# Mutating an antibody against a DNA polymerase beta-like region

The target, a DNA polymerase beta-like region from Bacillota: MPQGPNIVTPIVQAFLSALAAQGIQVERAMLFGSWARGEAKEGSDIDLLVVSPDFSGMPAWRRWEVLGKAAAQVMEPVEALAYSPEELDLCLEREGNFVRHVLTREQTIDYVGKSSEEEARAD

The starting antibody Fv: VH: QVQLVQSGAEVKKPGSSVKVSCKASGGRFIIRLTSWVRQAPGQGLEWMGGILLVYDYENYAQKFQGRVTITADESTSTAYMELSSLRSEDTAVYYCARNHYIYFIYMLGVWGKGTTVTVSS VL: QSVLTQPPSVSAAPGQKVTISCSGSSSNFGSGSISWYQQLPGTAPKLLIYDSSKRASGIPDRFSGSKSGTSATLGITGLQTGDEADYYCGTLDKSEDLAAVFGGGTKLTVL

Modelled complex:
């Protein structure tokens, strides 16, 4: 039976906490893939796109170490792609880019980002 | 299960180029690093470079910088390694390898069977 | 010359235990993870150990790995004649801007 995204919410939150413990404050954490579509089966990879200014200037090998440590702590198949906000903007400008495809063509759930209404109420 | 299928053996003259292919069966080609590793007769393993499409990332060992080009075709899930200005010292078996786990890129869990390249006049 | 140093050969009798060492520098070894590969004659390398001590899928528990400082060890117990192979350690070489590096290899002979 396919499973919905509510099942992985505690895992995503634990993963983000594990990133925060390493000094990575995530601004966007967008679930995509089968879990976001409600089509996941038990053991399906948990596909995330995480965005943080703390990734700016960070070499790729360091990002892989940080993400891998967080994934190991939650002991679940979290497959995260890590971008800075600037890098994400560049992806969104490129026709045919994978990240752009995910964010414009697939259903996603953002665990961190504020809604437009919440931002409008801020002073 | 991922399998890597490489192109066949090649015999080349010094000064020419060779291009070896590596076709991946199984998913997630765009988010996995494909590495190229060579082994000269009687010698150890030598990492040449790798490509990771999701980040538009490629990197080469300094020894090969300027002579090796690694490319990939997402539509066919195939990576390529081209080595130019061949010398007899380039005679080796050329392997493609892929990390199994997205974060451990140096953990080469899947290997092709190798492509023998012989450089002789 | 390899950045990671391994003995060129080791030997032991069937049923015995052998260890294979791998030594590096702080730039490529300190906090880095170590992998171990088995290469049987005429075949591609096969991953045995990743993340310094974790066995790859399907690898029997008589293969073990450990790391301390700039030294790593592959242990093989209950040696079988089918274990005759070349063994390589590998790691990420941060000094070469994210390049994989291998040890020079160790030939295991089962006598």
């Amino acid at each position: 039976m396919p499973q919905g995204p509510n099942i992985v919410t505690p895992i995503v939150q634990a993963f983000l906490s594990a990133l925060a413990a390493q000094g990575i404050q995530v601004e966007r954490a967008m679930l995509f893939g089968s879990w976001a579509r409600g089509e996941a089966k038990e053991g399906s990879d948990i596909d995330l796109l995480v965005v943080s200014p703390d990734f700016s200037g960070m070499p790729a090998w360091r990002r892989w170490e940080v993400l891998g440590k967080a994934a190991a702590q939650v002991m679940e198949p979290v497959e995260a792609l890590a971008y800075s906000p600037e890098e994400l903007d560049l992806c969104l400008e490129r026709e045919g880019n994978f990240v752009r495809h995910v964010l414009t063509r697939e259903q996603t759930i953002d665990y961190v980002g504020k809604s437009s209404e919440e931002e409008a109420r801020a002073d | 299960q991922v399998q890597l299928v490489q192109s066949g053996a090649e015999v080349k003259k010094p000064g020419s180029s060779v291009k070896v292919s590596c076709k991946a069966s199984g998913g997630r080609f765009i988010i996995r690093l494909t590495s190229w590793v060579r082994q000269a007769p009687g010698q150890g393993l030598e990492w040449m470079g790798g490509i990771l499409l999701v980040y538009d990332y490629e990197n080469y060992a300094q020894k090969f910088q300027g002579r090796v080009t690694i490319t990939a075709d997402e539509s066919t899930s195939t990576a390529y390694m081209e080595l130019s200005s061949l010398r007899s010292e380039d005679t080796a078996v050329y392997y493609c390898a892929r990390n199994h786990y997205i974060y451990f890129i140096y953990m080469l869990g899947v290997w092709g069977k190798g492509t023998t390249v012989t450089v002789s006049s | 010359q390899s950045v990671l140093t391994q003995p060129p050969s080791v030997s032991a009798a069937p049923g015995q235990k052998v260890t294979i060492s791998c030594s590096g520098s702080s730039s490529n070894f300190g906090s880095g993870s170590i992998s171990w590969y088995q290469q049987l004659p005429g075949t591609a390398p096969k991953l045995l150990i990743y993340d310094s001590s974790k066995r790859a899928s399907g690898i029997p528990d008589r293969f073990s790995g450990s790391k301390s400082g700039t030294s790593a060890t592959l242990g093989i117990t209950g040696l079988q004649t089918g274990d005759e192979a070349d063994y390589y350690c590998g790691t990420l070489d941060k000094s070469e801007d994210l390049a994989a590096v291998f040890g020079g290899g160790t030939k295991l002979t089962v006598l």

The site combined a helical face carrying Trp61 and Trp64 with strand residues from Val78 to Tyr83, plus Phe98 and several charged groups. CDR-H3 lay against the helix and neighboring strand, CDR-H2 covered Leu81 and Tyr83, and CDR-H1 arginines paired with Asp47 and Glu79.

All structures and mutation effects here were computed, not measured. Each step mutated the template, the best design up to that point. Antibody residues are marked VH or VL and numbered sequentially along each chain; unmarked residues belong to the target.

## Step 1: Phenylalanine in place of VH Tyr55, glycine in place of VH Tyr57

This variant was predicted to lower affinity. VH Tyr55 had touched Leu81 and Tyr83 and hydrogen-bonded to the Ala82 backbone. Phenylalanine, lacking the hydroxyl, lost that bond and traded Leu81 for Trp64, while glycine gave up VH Tyr57's contact with Trp64. Either mutation could have been responsible.

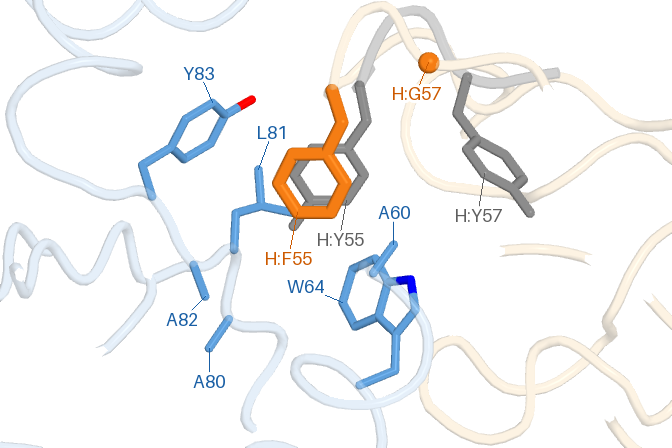
Phenylalanine at VH 55 and glycine at VH 57 near Trp64, Ala82 and Tyr83, with old side chains gray, new ones orange and target residues blue. Each close-up shows one of several predicted models, with close polar atoms joined by dashes; only those that persist from model to model count as bonds in the text.

## Step 2: Tryptophan in place of VH Tyr106

The modelled result was poorer binding. The tryptophan reached Trp64, which the tyrosine had not steadily touched, but VH Ile105 lost Trp64 and VH Tyr103 lost Gly68. The larger ring may have displaced its neighbors.

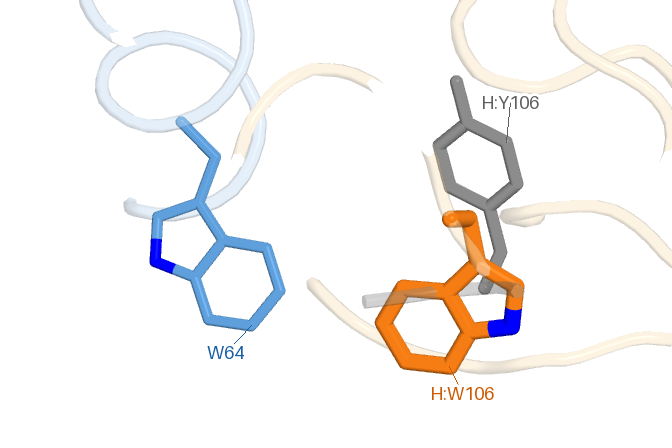
Tryptophan in place of VH Tyr106, beside Trp64.

## Step 3: Glutamate in place of VH Tyr55

This mutation was predicted to destabilize the complex. Glutamate touched Trp64 and hydrogen-bonded to Tyr83, but lost Leu81 and the Ala82 bond. The antibody shifted, and VH Val54 lost its backbone bond to Tyr83. Both replacements for VH Tyr55 had sacrificed the Ala82 bond, suggesting that it mattered.

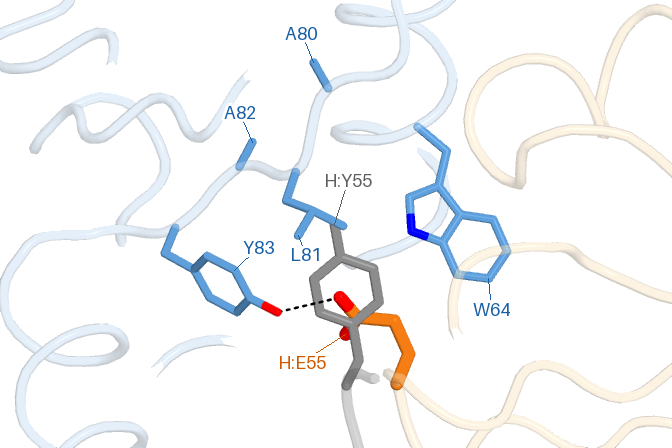
Glutamate in place of VH Tyr55, with Trp64, Leu81, Ala82 and Tyr83.

## Step 4: Proline in place of VH Ile105

Built into the template, proline tightened predicted binding and was carried forward. It rested against Trp64 as isoleucine had, and VH Tyr106 now joined it there. Proline restricts the backbone, so it may have held CDR-H3 in a shape that suited the tryptophan.

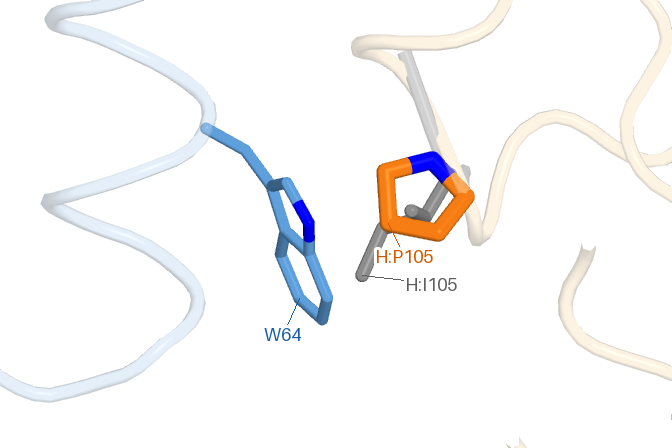
Proline in place of VH Ile105, beside Trp64.

## Step 5: Aspartate in place of VL Ser31

Predicted affinity was about the same, and the template stayed. Serine had touched and hydrogen-bonded to Glu65, whereas aspartate put a like charge beside it. VH Tyr55 also lost contact with Leu81. These contacts did not explain why the mutation was tolerated.

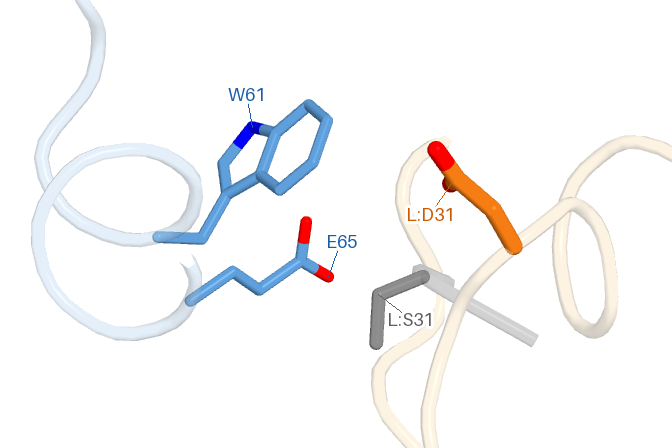
Aspartate in place of VL Ser31, near Trp61 and Glu65.

## Step 6: Phenylalanine in place of VH Ile31, glycine in place of VL Glu96

Together these improved modelled binding, and both entered the template. Isoleucine had touched only Leu81, while phenylalanine also reached Phe32 and Phe98. VH Arg28 gained contact with Asp45, and neither residue at VL 96 steadily touched the target. An aromatic ring filling a hydrophobic patch was a plausible explanation, though its effect was not isolated.

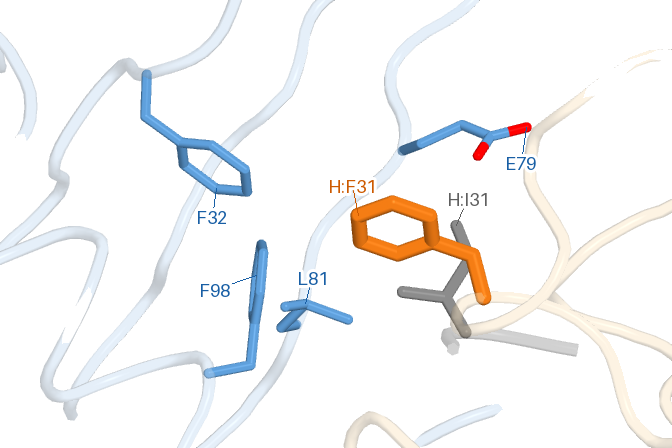
Phenylalanine in place of VH Ile31, with Phe32, Leu81 and Phe98.

## Step 7: Valine in place of VH Tyr103

The computed effect was a less stable complex. Tyrosine had lain across Leu67, Gly68 and Ala71 and hydrogen-bonded to the backbones of Val78 and Ala80. Valine kept only Leu67 and Gly68. New contacts from VH Ile102 and VH Phe104 apparently could not replace that bridge from helix to strand.

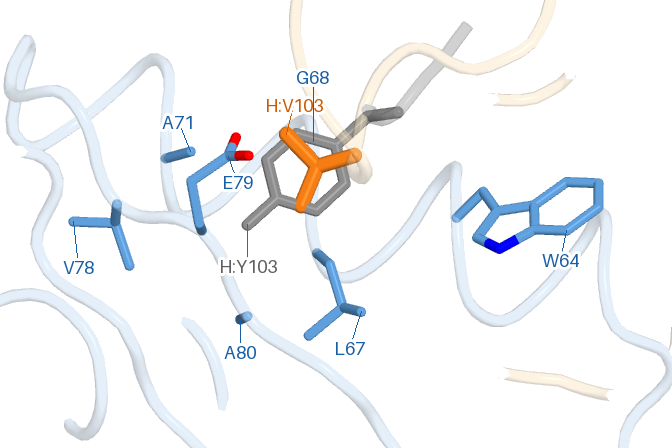
Valine in place of VH Tyr103, with Leu67, Gly68, Ala71, Val78 and Ala80.

## Step 8: Glycine in place of VL Leu98

Glycine roughly preserved predicted binding and was not adopted. Leucine's contact with Trp61 all but vanished, while VH Tyr57 picked up Ala60 and Trp64. Either the leucine contributed little or the new contacts compensated.

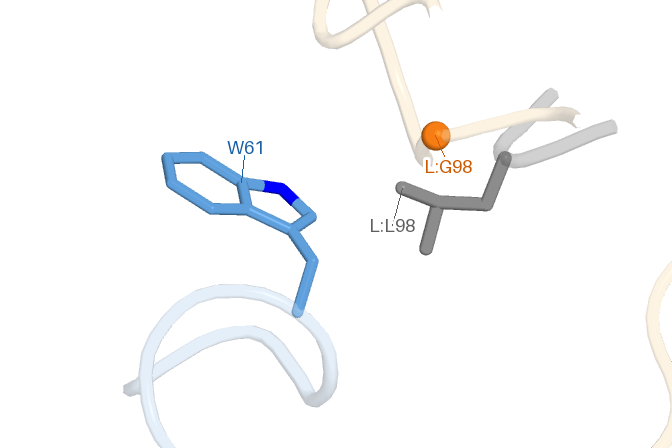
Glycine in place of VL Leu98, near Trp61.

## Step 9: Glutamate in place of VH Asp56, valine in place of VH Met107

This variant was predicted to enhance affinity and became the template. Glutamate kept aspartate's salt bridge to Arg94 but dropped its hydrogen bond to Asn97. Neither residue at VH 107 made steady target contact. Other interactions disappeared too, including that of VH Phe31 with Phe32, so the contacts left the gain unexplained.

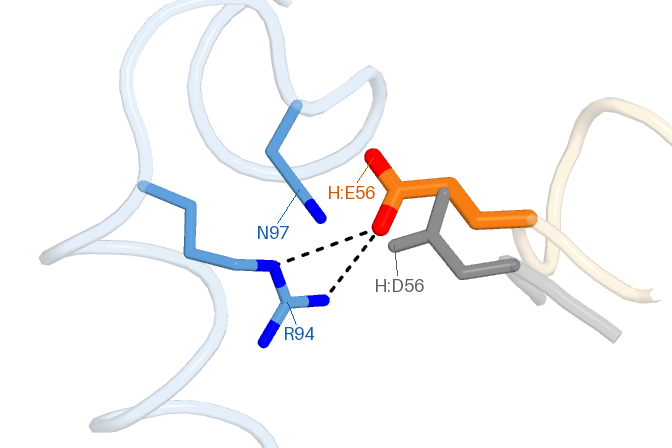
Glutamate in place of VH Asp56, with Arg94 and Asn97.

## Step 10: Glutamate in place of VH Ile102

The prediction was much poorer binding. Isoleucine had rested against Glu79, but glutamate found no steady partner. The antibody moved, and VH Arg28 lost its salt bridges to Asp45 and Glu79. Repulsion between the new acid and Glu79 was a likely cause.

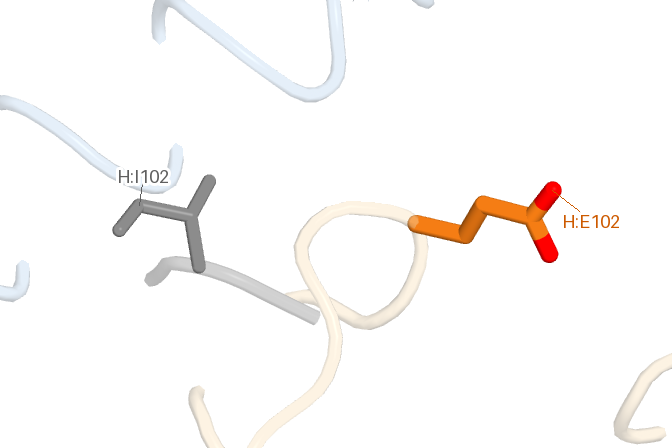
Glutamate in place of VH Ile102, with the old antibody laid onto the new pose and no target residue near enough to draw.

## Step 11: Tyrosine in place of VH Phe31, glutamate in place of VH Tyr103

The pair greatly destabilized the modelled complex. Tyrosine at VH 31 kept Leu81 but lost Phe98. Glutamate at VH 103 retained only Gly68, giving up Trp64, Leu67, Ala71 and both backbone bonds. That loss looked the more serious, although the two effects could not be separated.

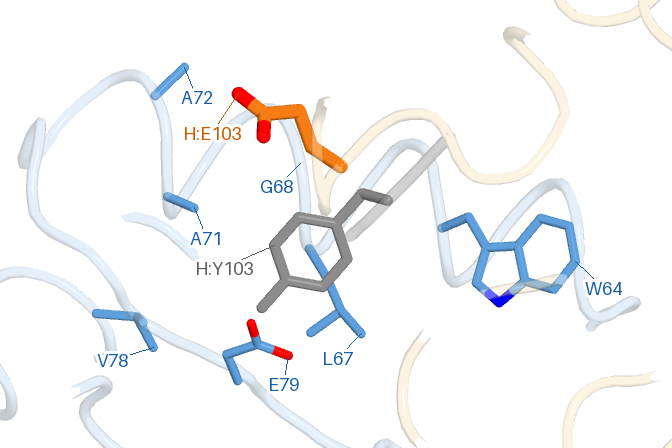
Glutamate in place of VH Tyr103, with Trp64, Leu67, Gly68, Ala71 and Val78.

## Step 12: Isoleucine in place of VH Val54, serine in place of VL Lys94

These mutations loosened predicted binding. Isoleucine kept valine's contacts with Leu81 and Phe98 and restored a backbone bond to Tyr83. Serine still touched Trp61 but could not form lysine's salt bridge to Glu65. The missing charge pair was one possible cause, though neither mutation was tried alone.

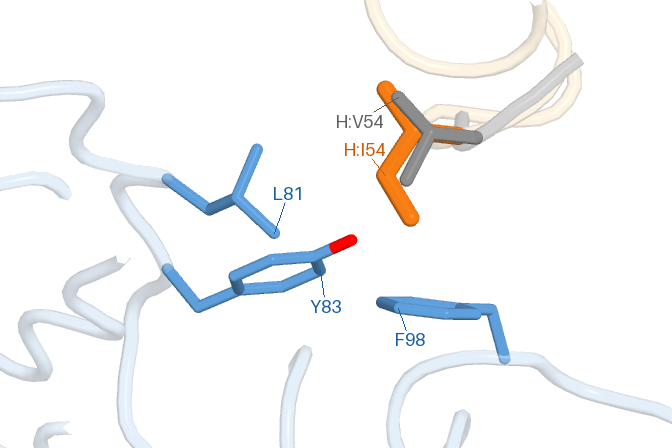
Isoleucine in place of VH Val54, with Leu81, Tyr83 and Phe98.

## Step 13: Histidine in place of VH Phe31, aspartate in place of VH Ile102

Predicted affinity fell sharply. The old residues had covered Leu81, Phe98 and Glu79, but the variant could not be placed reliably enough to read new contacts. Another acid at VH 102 fitted the idea of repulsion from Glu79, though the more polar ring at VH 31 may also have hurt.

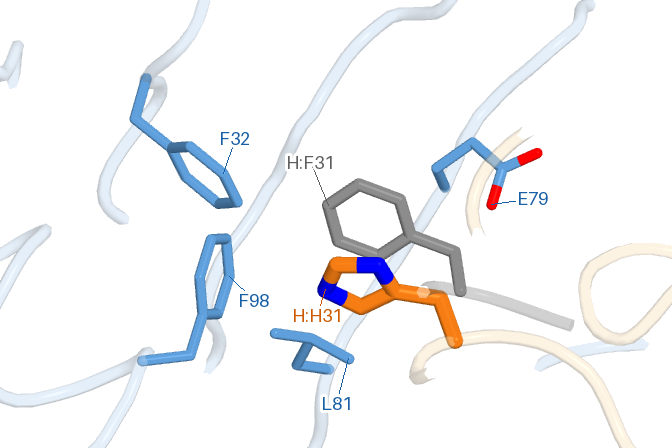
Histidine in place of VH Phe31, with Phe32, Glu79, Leu81 and Phe98.

## Step 14: Valine in place of VH Leu33, aspartate in place of VH Glu56

Modelled binding was essentially unaffected, and the template stood. Neither residue at VH 33 steadily touched the target, and aspartate kept the Arg94 salt bridge, suggesting that either acid would serve. VH Leu52 and VH Tyr57 gained Trp64 as VH Tyr106 lost it, and VL Lys94 lost its bridge to Glu65.

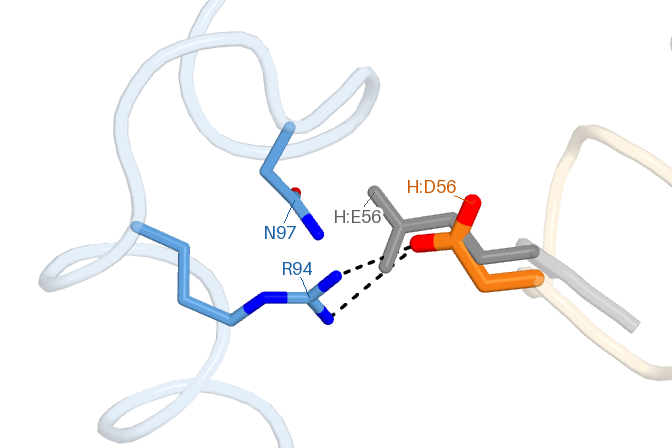
Aspartate in place of VH Glu56, with Arg94 and Asn97.

## Step 15: Threonine in place of VH Tyr103

Threonine was predicted to destabilize the complex severely. It kept only Gly68, losing tyrosine's other helix contacts and both backbone bonds, and VL Leu98 left Trp64. Like valine and glutamate, it apparently could not span helix and strand.

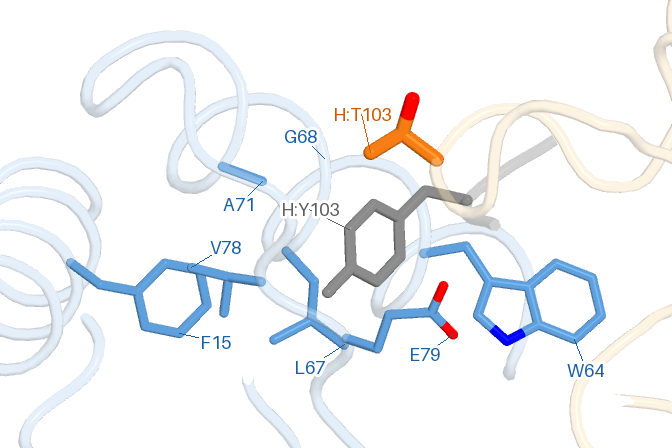
Threonine in place of VH Tyr103, with Trp64, Leu67, Gly68, Ala71 and Val78.

## The final design and what the target wants

The best design came from step 9 and was predicted to bind far better than the start, with a confidently modelled interface. It carried VH Phe31, Glu56, Pro105 and Val107, plus VL Gly96.

Its sequence: VH: QVQLVQSGAEVKKPGSSVKVSCKASGGRFIFRLTSWVRQAPGQGLEWMGGILLVYEYENYAQKFQGRVTITADESTSTAYMELSSLRSEDTAVYYCARNHYIYFPYVLGVWGKGTTVTVSS VL: QSVLTQPPSVSAAPGQKVTISCSGSSSNFGSGSISWYQQLPGTAPKLLIYDSSKRASGIPDRFSGSKSGTSATLGITGLQTGDEADYYCGTLDKSGDLAAVFGGGTKLTVL

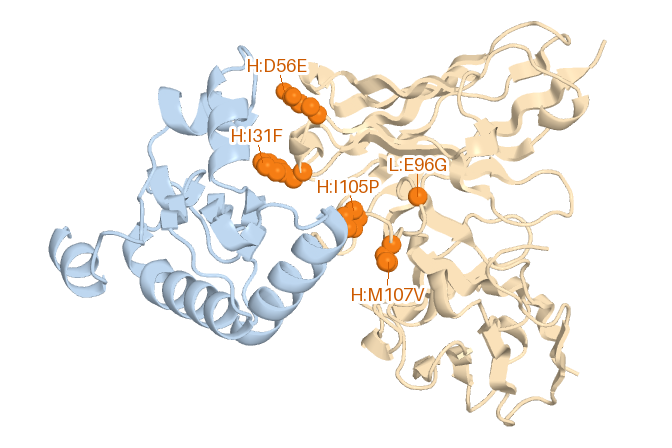
The final complex, with the target pale blue, the antibody pale orange and side chains that differ from the start as orange spheres.

The predictions favored tyrosines at VH 103 and VH 55, where rings supplied packing and hydroxyls could reach the target's strand backbone. They favored proline at VH 105 against Trp64 and, less certainly, phenylalanine at VH 31 on Leu81 and Phe98, alongside hydrophobic VH Ile30 and VH Val54.

The favored designs also matched charges: arginines at VH 28 and VH 32 faced the acidic patch around Glu79, either acid at VH 56 met Arg94, and VL Lys94 lay near Glu65, though that bridge was not always present. The predictions argued against extra bulk at VH 106 and, most strongly, against an acid at VH 102 or a smaller side chain in place of VH Tyr103.